# Reshaping a minibinder against small, acid-soluble spore protein I

The starting design was an 87-residue helical minibinder set against small, acid-soluble spore protein I from Bacillales. All structures and outcomes here were computed, and binding was never measured.

Target sequence: MNIASLDLRQAVLHNMHGSSESDVRHTITDAITSGEEKMLPGLGVLLEVFWKNSSAEEQKRFIDIVQQNV

Starting design: MSKIDKYIIKRQKEVLKNMSPKNPHRFKLGFLTELYEQLKKAKDKLSEEEMLEKLDELYDWIAENAKKGGFSYEVGVKKMKEIFGNQ

The predicted pose of the binder on its target:
């Protein structure tokens, strides 16, 4: 079904394809410093990329930092 | 992916390549989120063809404003809302 199928996750992923390390860093830092709620879903997509591609140790480090600062 | 998703991905790549928005990093995330919210609101009111026509109008406006030195993220979101029928 063409009209009923919208996929923001895939649009963000394709938008980021081929990004340099610097581009990824600036995308994240700019989204955070803007303070705009509209940046949050895209940051969520980037978190998914991290989660699916990181080790349990890297995930635990992320969890520990979040737990200690929320 | 839908035909609409593929068109958005194509046009986003074109405008980012030409540095059309003055802050492409905010444009990569926030603009897409706002656009997809507008599309969700419109899907019961507009046909796929009408959605594509409005997307074409939006991205043509973006490209034209790149020739004029770019535009702010906020101006781009405002124009988007005008095109999709919300103030």
């Amino acid at each position: 079904m063409n009209i009923a199928s919208l996929d923001l996750r895939q649009a963000v992923l394709h938008n980021m394809h081929g990004s340099s390390e610097s581009d990824v860093r600036h995308t994240i830092t700019d989204a955070i410093t803007s303070g705009e709620e509209k940046m949050l879903p895209g940051l969520g997509v980037l978190l998914e990329v991290f989660w699916k591609n990181s080790s349990a140790e890297e995930q635990k480090r992320f969890i520990d930092i979040v737990q200690q600062n929320v | 992916m839908s035909k609409i998703d593929k068109y958005i991905i194509k046009r986003q790549k074109e405008v980012l390549k030409n540095m059309s928005p003055k802050n492409p990093h905010r444009f990569k995330l926030g603009f897409l989120t706002e656009l997809y919210e507008q599309l969700k609101k419109a899907k019961d009111k507009l046909s796929e063809e009408e959605m594509l026509e409005k997307l074409d109008e939006l991205y043509d406006w973006i490209a034209e404003n790149a020739k004029k030195g770019g535009f702010s993220y906020e101006v781009g979101v405002k124009k988007m809302k005008e095109i999709f029928g919300n103030q």

The binder's first helix lay along the target's stretch from L6 to H14. Its second helix supplied most of the interface: H25 met the target's T27 and D30, L29 pointed toward the target's G42 and L43, and L32 and Y36 flanked the target's A11. The binder's R26 and E37 formed salt bridges with the target's E36 and K38, respectively. Each mutant was built on the best design so far, called the baseline, and compared with it.

## The first helix and the central pocket

The first mutant combined D5L and Q12F in the binder's first helix. D5 had rested against the target's L6 and D7, hydrogen bonding to the D7 backbone, while Q12 only grazed the target's N15. Predicted binding was weaker, and the mutant could not be placed reliably on the target. Leucine's side chain cannot form hydrogen bonds, but either swap could have been responsible.

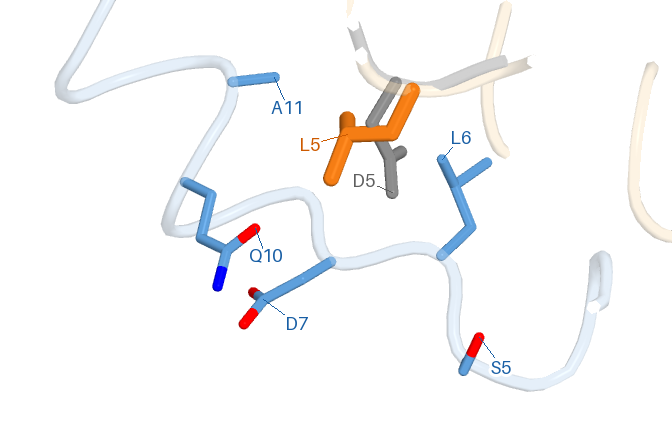
The D5L swap near target L6, D7 and A11, with the old side chain gray, the new one orange and target residues blue. The close-ups each come from a single predicted structure, whose polar contacts are dashed; some don't hold up in repeat predictions, and the text doesn't count them.

L29F changed a second-helix leucine that touched the target's T27, G42 and L43. This gave stronger predicted binding and became the baseline. The phenylalanine kept those neighbors and also reached the target's V12, M16, A31, M39 and L46, suggesting that it filled a largely hydrophobic pocket that leucine had left partly empty. Nearby, the binder's R26 gained a salt bridge with target D30, while the binder's L32 lost touch with target N15.

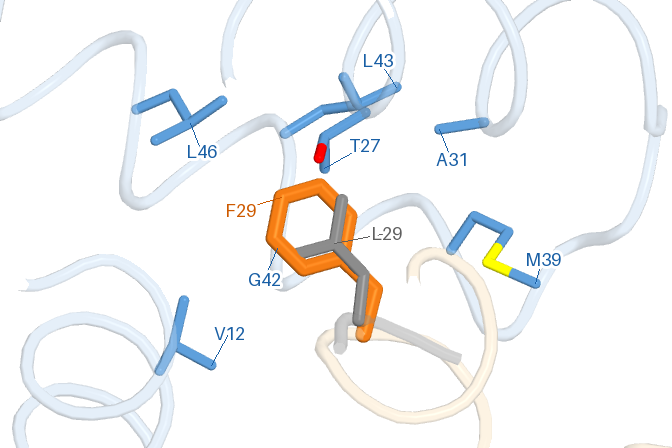
L29F among target V12, T27, A31, M39, G42, L43 and L46.

One turn earlier in that helix, H25F replaced a histidine that lay against the target's H26, T27 and D30 and hydrogen bonded to T27. Binding was predicted to weaken. The new ring touched the same residues without the hydrogen bond, and the binder's R26 and Y73 lost their polar links to target E36. In this setting, phenylalanine seemed to give up polar interactions without finding new surface in return.

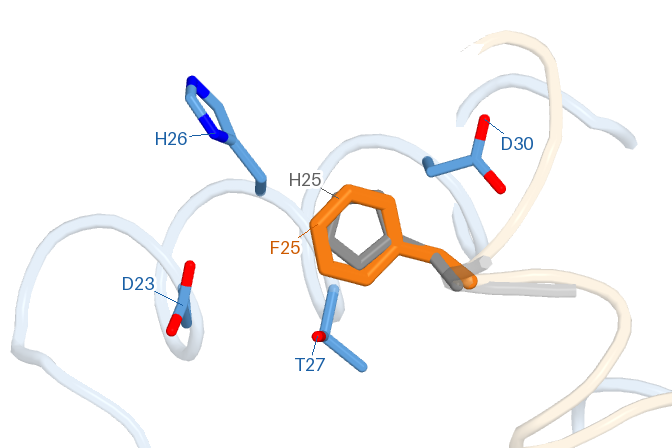
H25F beside target D23, H26, T27 and D30.

D5H put a histidine in place of the binder aspartate that touched target D7 and bonded to its backbone. The mutant came out weaker in predicted binding. Histidine preserved the bond and added contact with target A11. Elsewhere, the binder's R26 and Y73 gained packing but lost their polar links to target E36. Keeping the backbone bond was apparently not enough, so aspartate's size or charge may also have mattered.

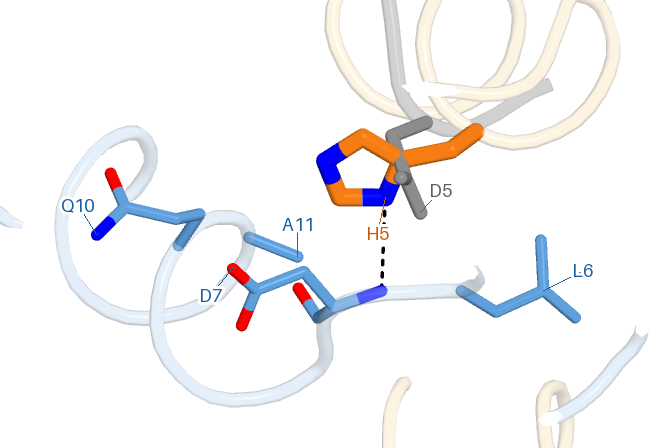
D5H near target L6, D7, Q10 and A11.

F29D exchanged the binder's ring in the pocket, which stretched from target V12 and M16 to L43 and L46, for aspartate. Predicted binding fell. Only the contacts with target M39 and G42 survived, and the binder's R26 and Y73 lost polar interactions as well. A short, charged side chain probably left the pocket underfilled and was costly to draw out of water.

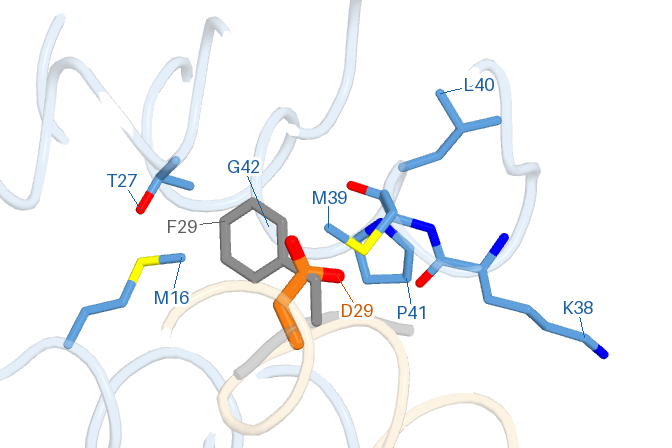
F29D with target M16, T27, M39, P41 and G42.

D5L was then made alone, again replacing the binder side chain that held the target's D7 backbone. Predicted binding was far weaker, and no dependable arrangement of the complex emerged. Unlike histidine, leucine offered that backbone no polar partner, which may explain the larger penalty.

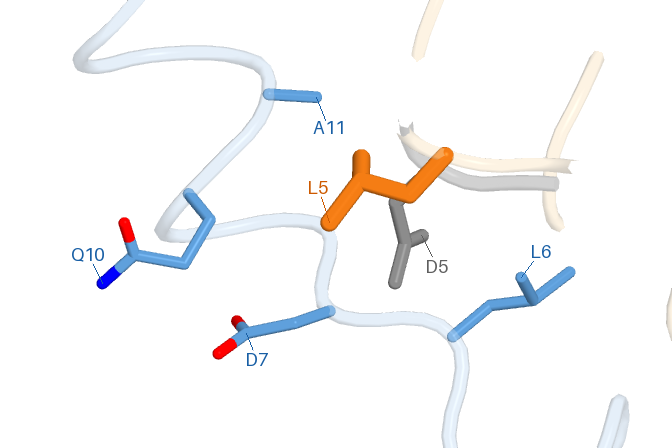
D5L alongside target L6, D7, Q10 and A11.

## Around the target's A11 and N15

Another mutant paired H25F with L32V in the binder's second helix. H25 had touched target H26 and D30 and bonded to T27, while L32 had covered target A11 and V12. Together the swaps sharply weakened predicted binding, leaving the binder's position uncertain. Valine is shorter than leucine and less comfortable in a helix, so it may have compounded the histidine's loss, though it was never tested alone.

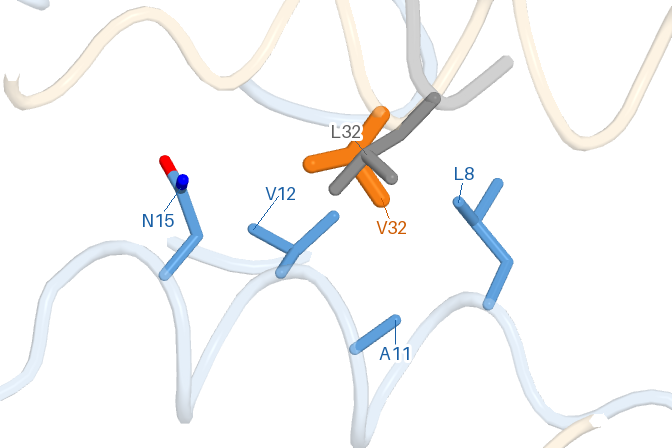
L32V facing target L8, A11, V12 and N15.

Q12L altered a first-helix glutamine that made only glancing contact with target N15. The result was much weaker predicted binding, with no trustworthy placement of the binder. So faint a contact did not explain so large an effect. One possibility was that this spot favored a polar group beside the target's asparagine.

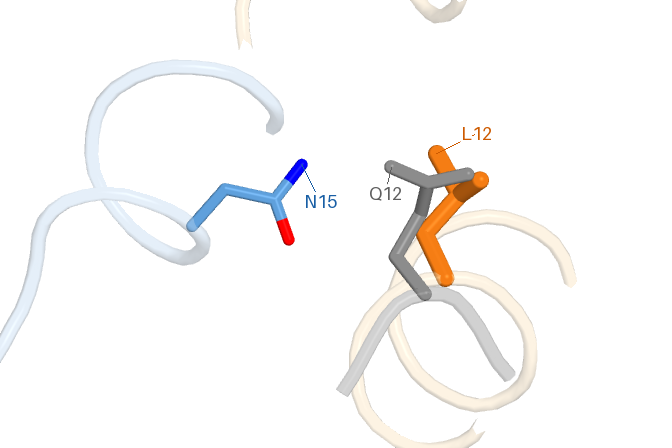
Q12L next to target N15.

I9V and Q12T shortened two side chains on that helix, the isoleucine resting on target A11 and H14 and the glutamine near target N15. Predicted binding dropped below the baseline's. Valine retained both neighbors and threonine settled against N15, but the binder's K28 lost its packing and backbone hydrogen bond with that residue. The bridge from binder R26 to target D30 also disappeared. The smaller pair may have shifted how the helices sat, although their separate roles remained unknown.

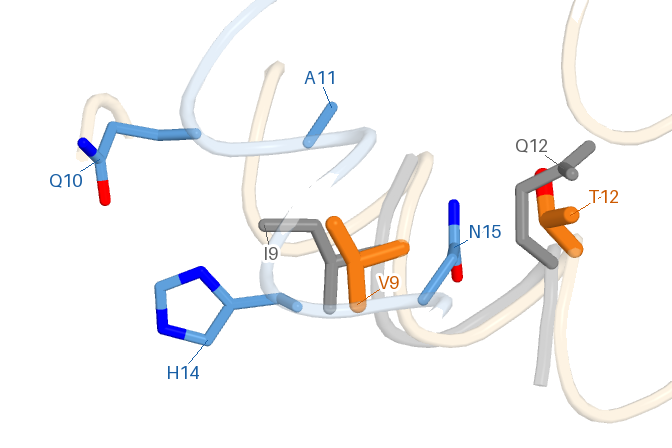
I9V and Q12T opposite target Q10, A11, H14 and N15.

## Along the second helix

K43V, at the far end of the binder's second helix, was combined with W61F in its third. Neither original residue had touched the target consistently. Predicted binding strengthened, and both swaps joined L29F in the baseline.

V43 now leaned on the target's I3, while F61 still had no lasting contact. The binder's Q12 and L32 gained packing against target N15, as did its E34 against target K38, whereas binder K28 let go of target N15 and binder F29 of target M16. The hydrophobic pairing of valine with isoleucine was a plausible benefit, but W61F could also have helped by adjusting the binder's own fold.

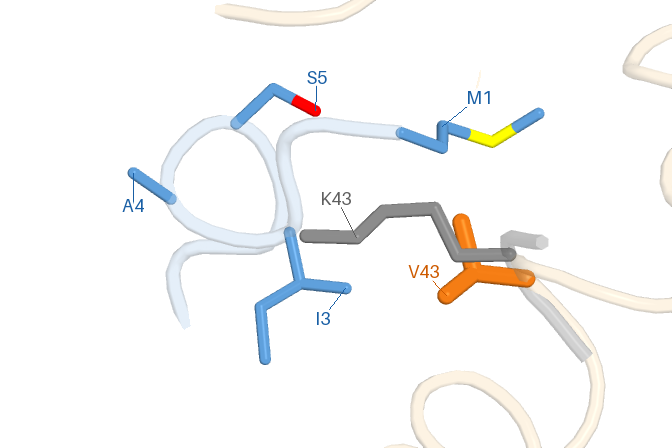
K43V near target M1, I3, A4 and S5.

Y36I replaced a second-helix tyrosine that spread across the target's L6, D7, L8 and A11. Modelled binding became far weaker, and the complex was too uncertain for new contacts to be read. Isoleucine is hydrophobic, but its compact, branched shape probably could not cover the same stretch as a long, flat aromatic side chain.

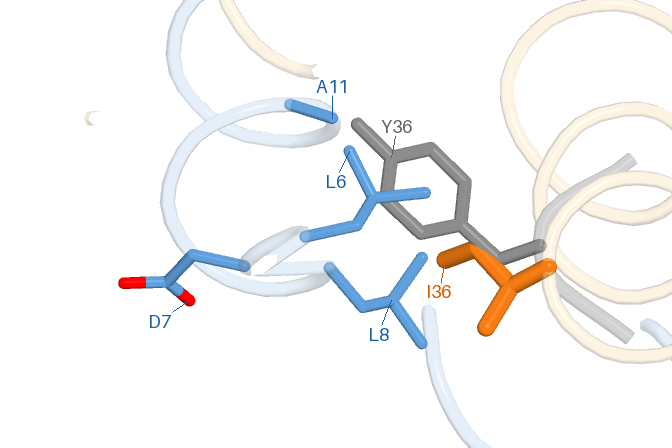
Y36I beside target L6, D7, L8 and A11.

H25F was next made on the baseline carrying V43 and F61, where the binder's histidine contacted target D23, H26, T27 and D30 and bonded to T27. Here predicted binding was stronger, and the swap was kept.

The ring left target D23 and H26, stayed with T27 and D30, and reached A31, S34 and M39 at the pocket's rim. The binder's N23 picked up target H26, its I4 met target M1, and its Q12 bonded to target N15, although its L32 lost that contact. Unlike in the earlier single mutant, phenylalanine found new, partly hydrophobic surface, which likely repaid the lost hydrogen bond. The value of a swap could thus depend on changes far away in the sequence.

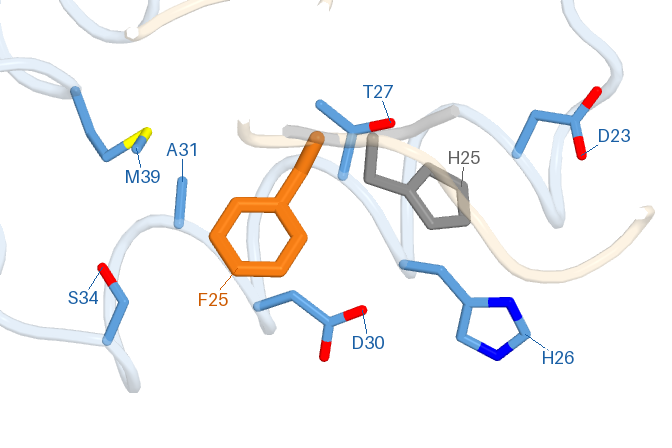
H25F with target H26, T27, D30, A31, S34 and M39.

## An outlying loop and the main binding face

G70D placed aspartate in a binder loop, at a glycine with no persistent target contact. The prediction was for weaker binding. The aspartate also stayed clear of the target, so contacts offered no explanation. Glycine can adopt backbone angles that other residues resist, and the loop may have relied on that freedom.

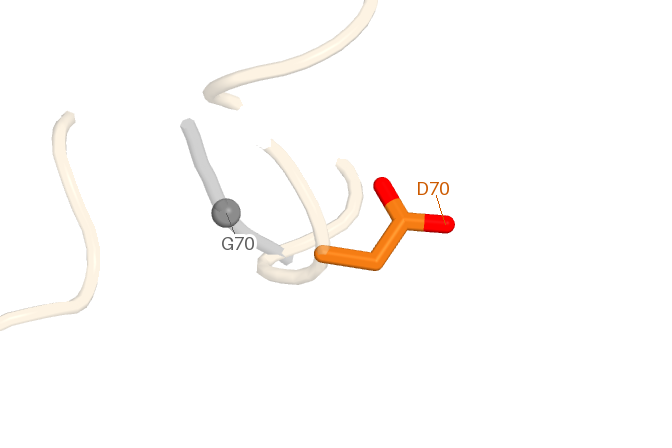
G70D, with no target residue near enough to be drawn.

R26L and T33I made two polar positions on the second helix hydrophobic. R26 had lain against target E36 and M39, forming a salt bridge with E36. T33 had touched target K38 and P41 and hydrogen bonded to the K38 backbone. Predicted binding fell steeply, and the binder found no reliable seat. Neither new side chain could reproduce those polar bonds, a likely cause, though the loss could not be assigned to one swap.

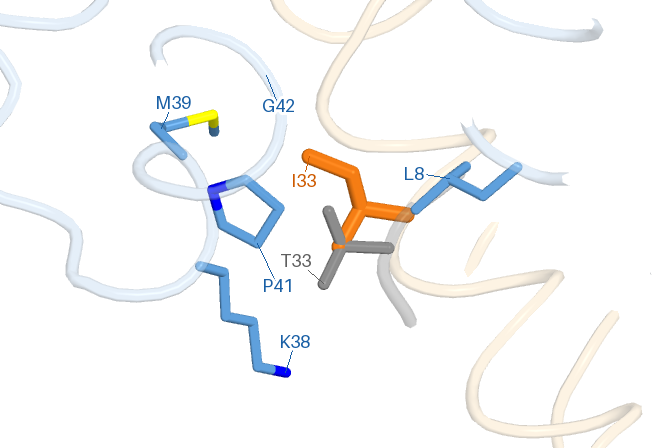
T33I near target L8, K38, M39, P41 and G42.

F29M substituted a flexible chain for the binder ring surrounded by target V12, M16, T27, A31, M39, G42, L43 and L46. Computed binding was much weaker. Methionine held on to T27, G42, L43 and L46 but missed the rest. The binder's N23 and F25 lost contacts around target H26 and T27, while its F27 and K13 found new ones, hinting at a shifted fit. As aspartate and leucine had also trailed phenylalanine, the pocket seemed to favor a broad ring, beyond hydrophobicity alone.

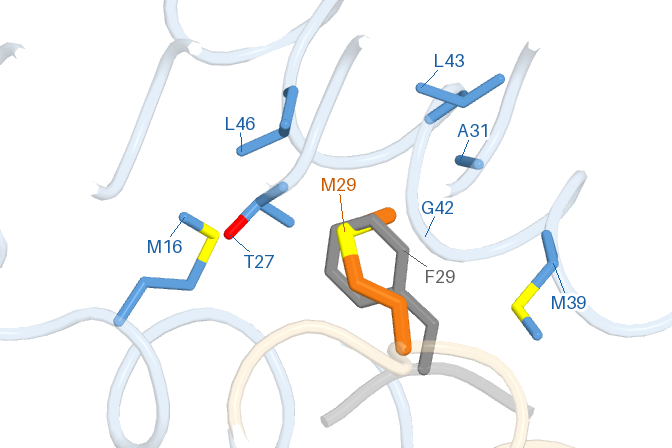
F29M among target M16, T27, A31, M39, G42, L43 and L46.

D5L was also applied to this baseline, in which the binder's aspartate touched target L6 and D7 and still bonded to the D7 backbone. Once again predicted binding was far weaker, with no credible placement. The gains elsewhere had apparently not made this polar anchor dispensable.

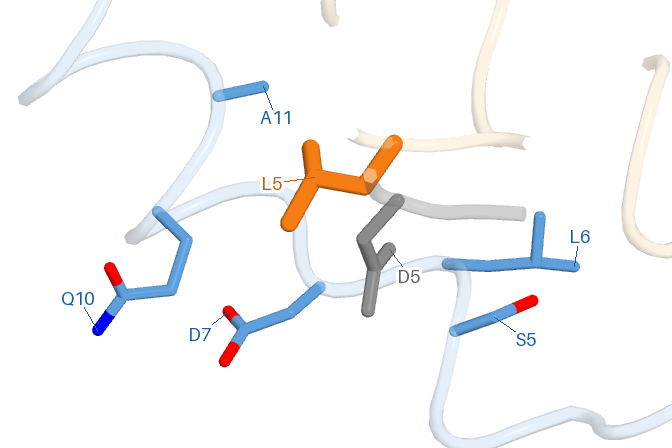
D5L beside target S5, L6, D7, Q10 and A11.

## The whole interface

The best design carried H25F, L29F, K43V and W61F. Its predicted binding was far stronger than that of the starting design, and its interface was modelled with confidence.

Final design: MSKIDKYIIKRQKEVLKNMSPKNPFRFKFGFLTELYEQLKKAVDKLSEEEMLEKLDELYDFIAENAKKGGFSYEVGVKKMKEIFGNQ

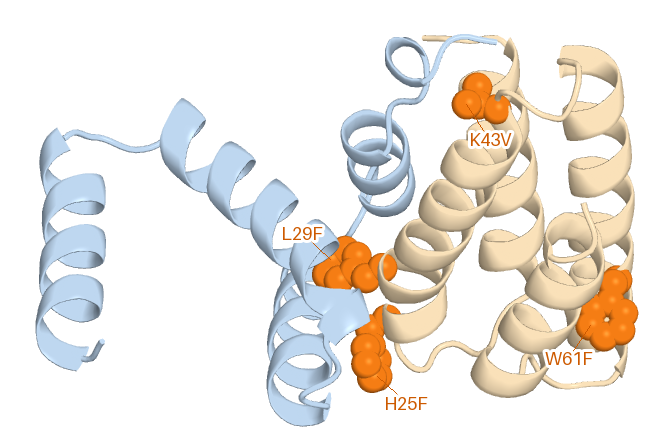
The final complex, with the target pale blue, the binder pale orange and the side chains changed by H25F, L29F, K43V and W61F as orange spheres.

The predictions favored aromatic side chains along the binder's second helix. Phenylalanine at 29 suited the target pocket lined by V12, M16, M39, L43 and L46 better than leucine, methionine or aspartate. Tyrosine at 36 was strongly preferred to isoleucine over the target's L6 to A11 stretch. Phenylalanine at 25 helped only in the design carrying V43 and F61, where it reached target A31, S34 and M39. Those two residues were favored as a pair, with V43 extending the interface along the target's N-terminus.

Around this core, the predictions favored keeping the binder's polar residues: aspartate at 5 for the target's D7 backbone, glutamine at 12 beside target N15 and, judged only together, R26 and T33 for target E36 and the K38 backbone. They argued against replacing these with hydrophobic side chains, trimming the rings at 29 and 36, or assuming that a residue with little target contact, such as the binder's Q12 or G70, was free to change.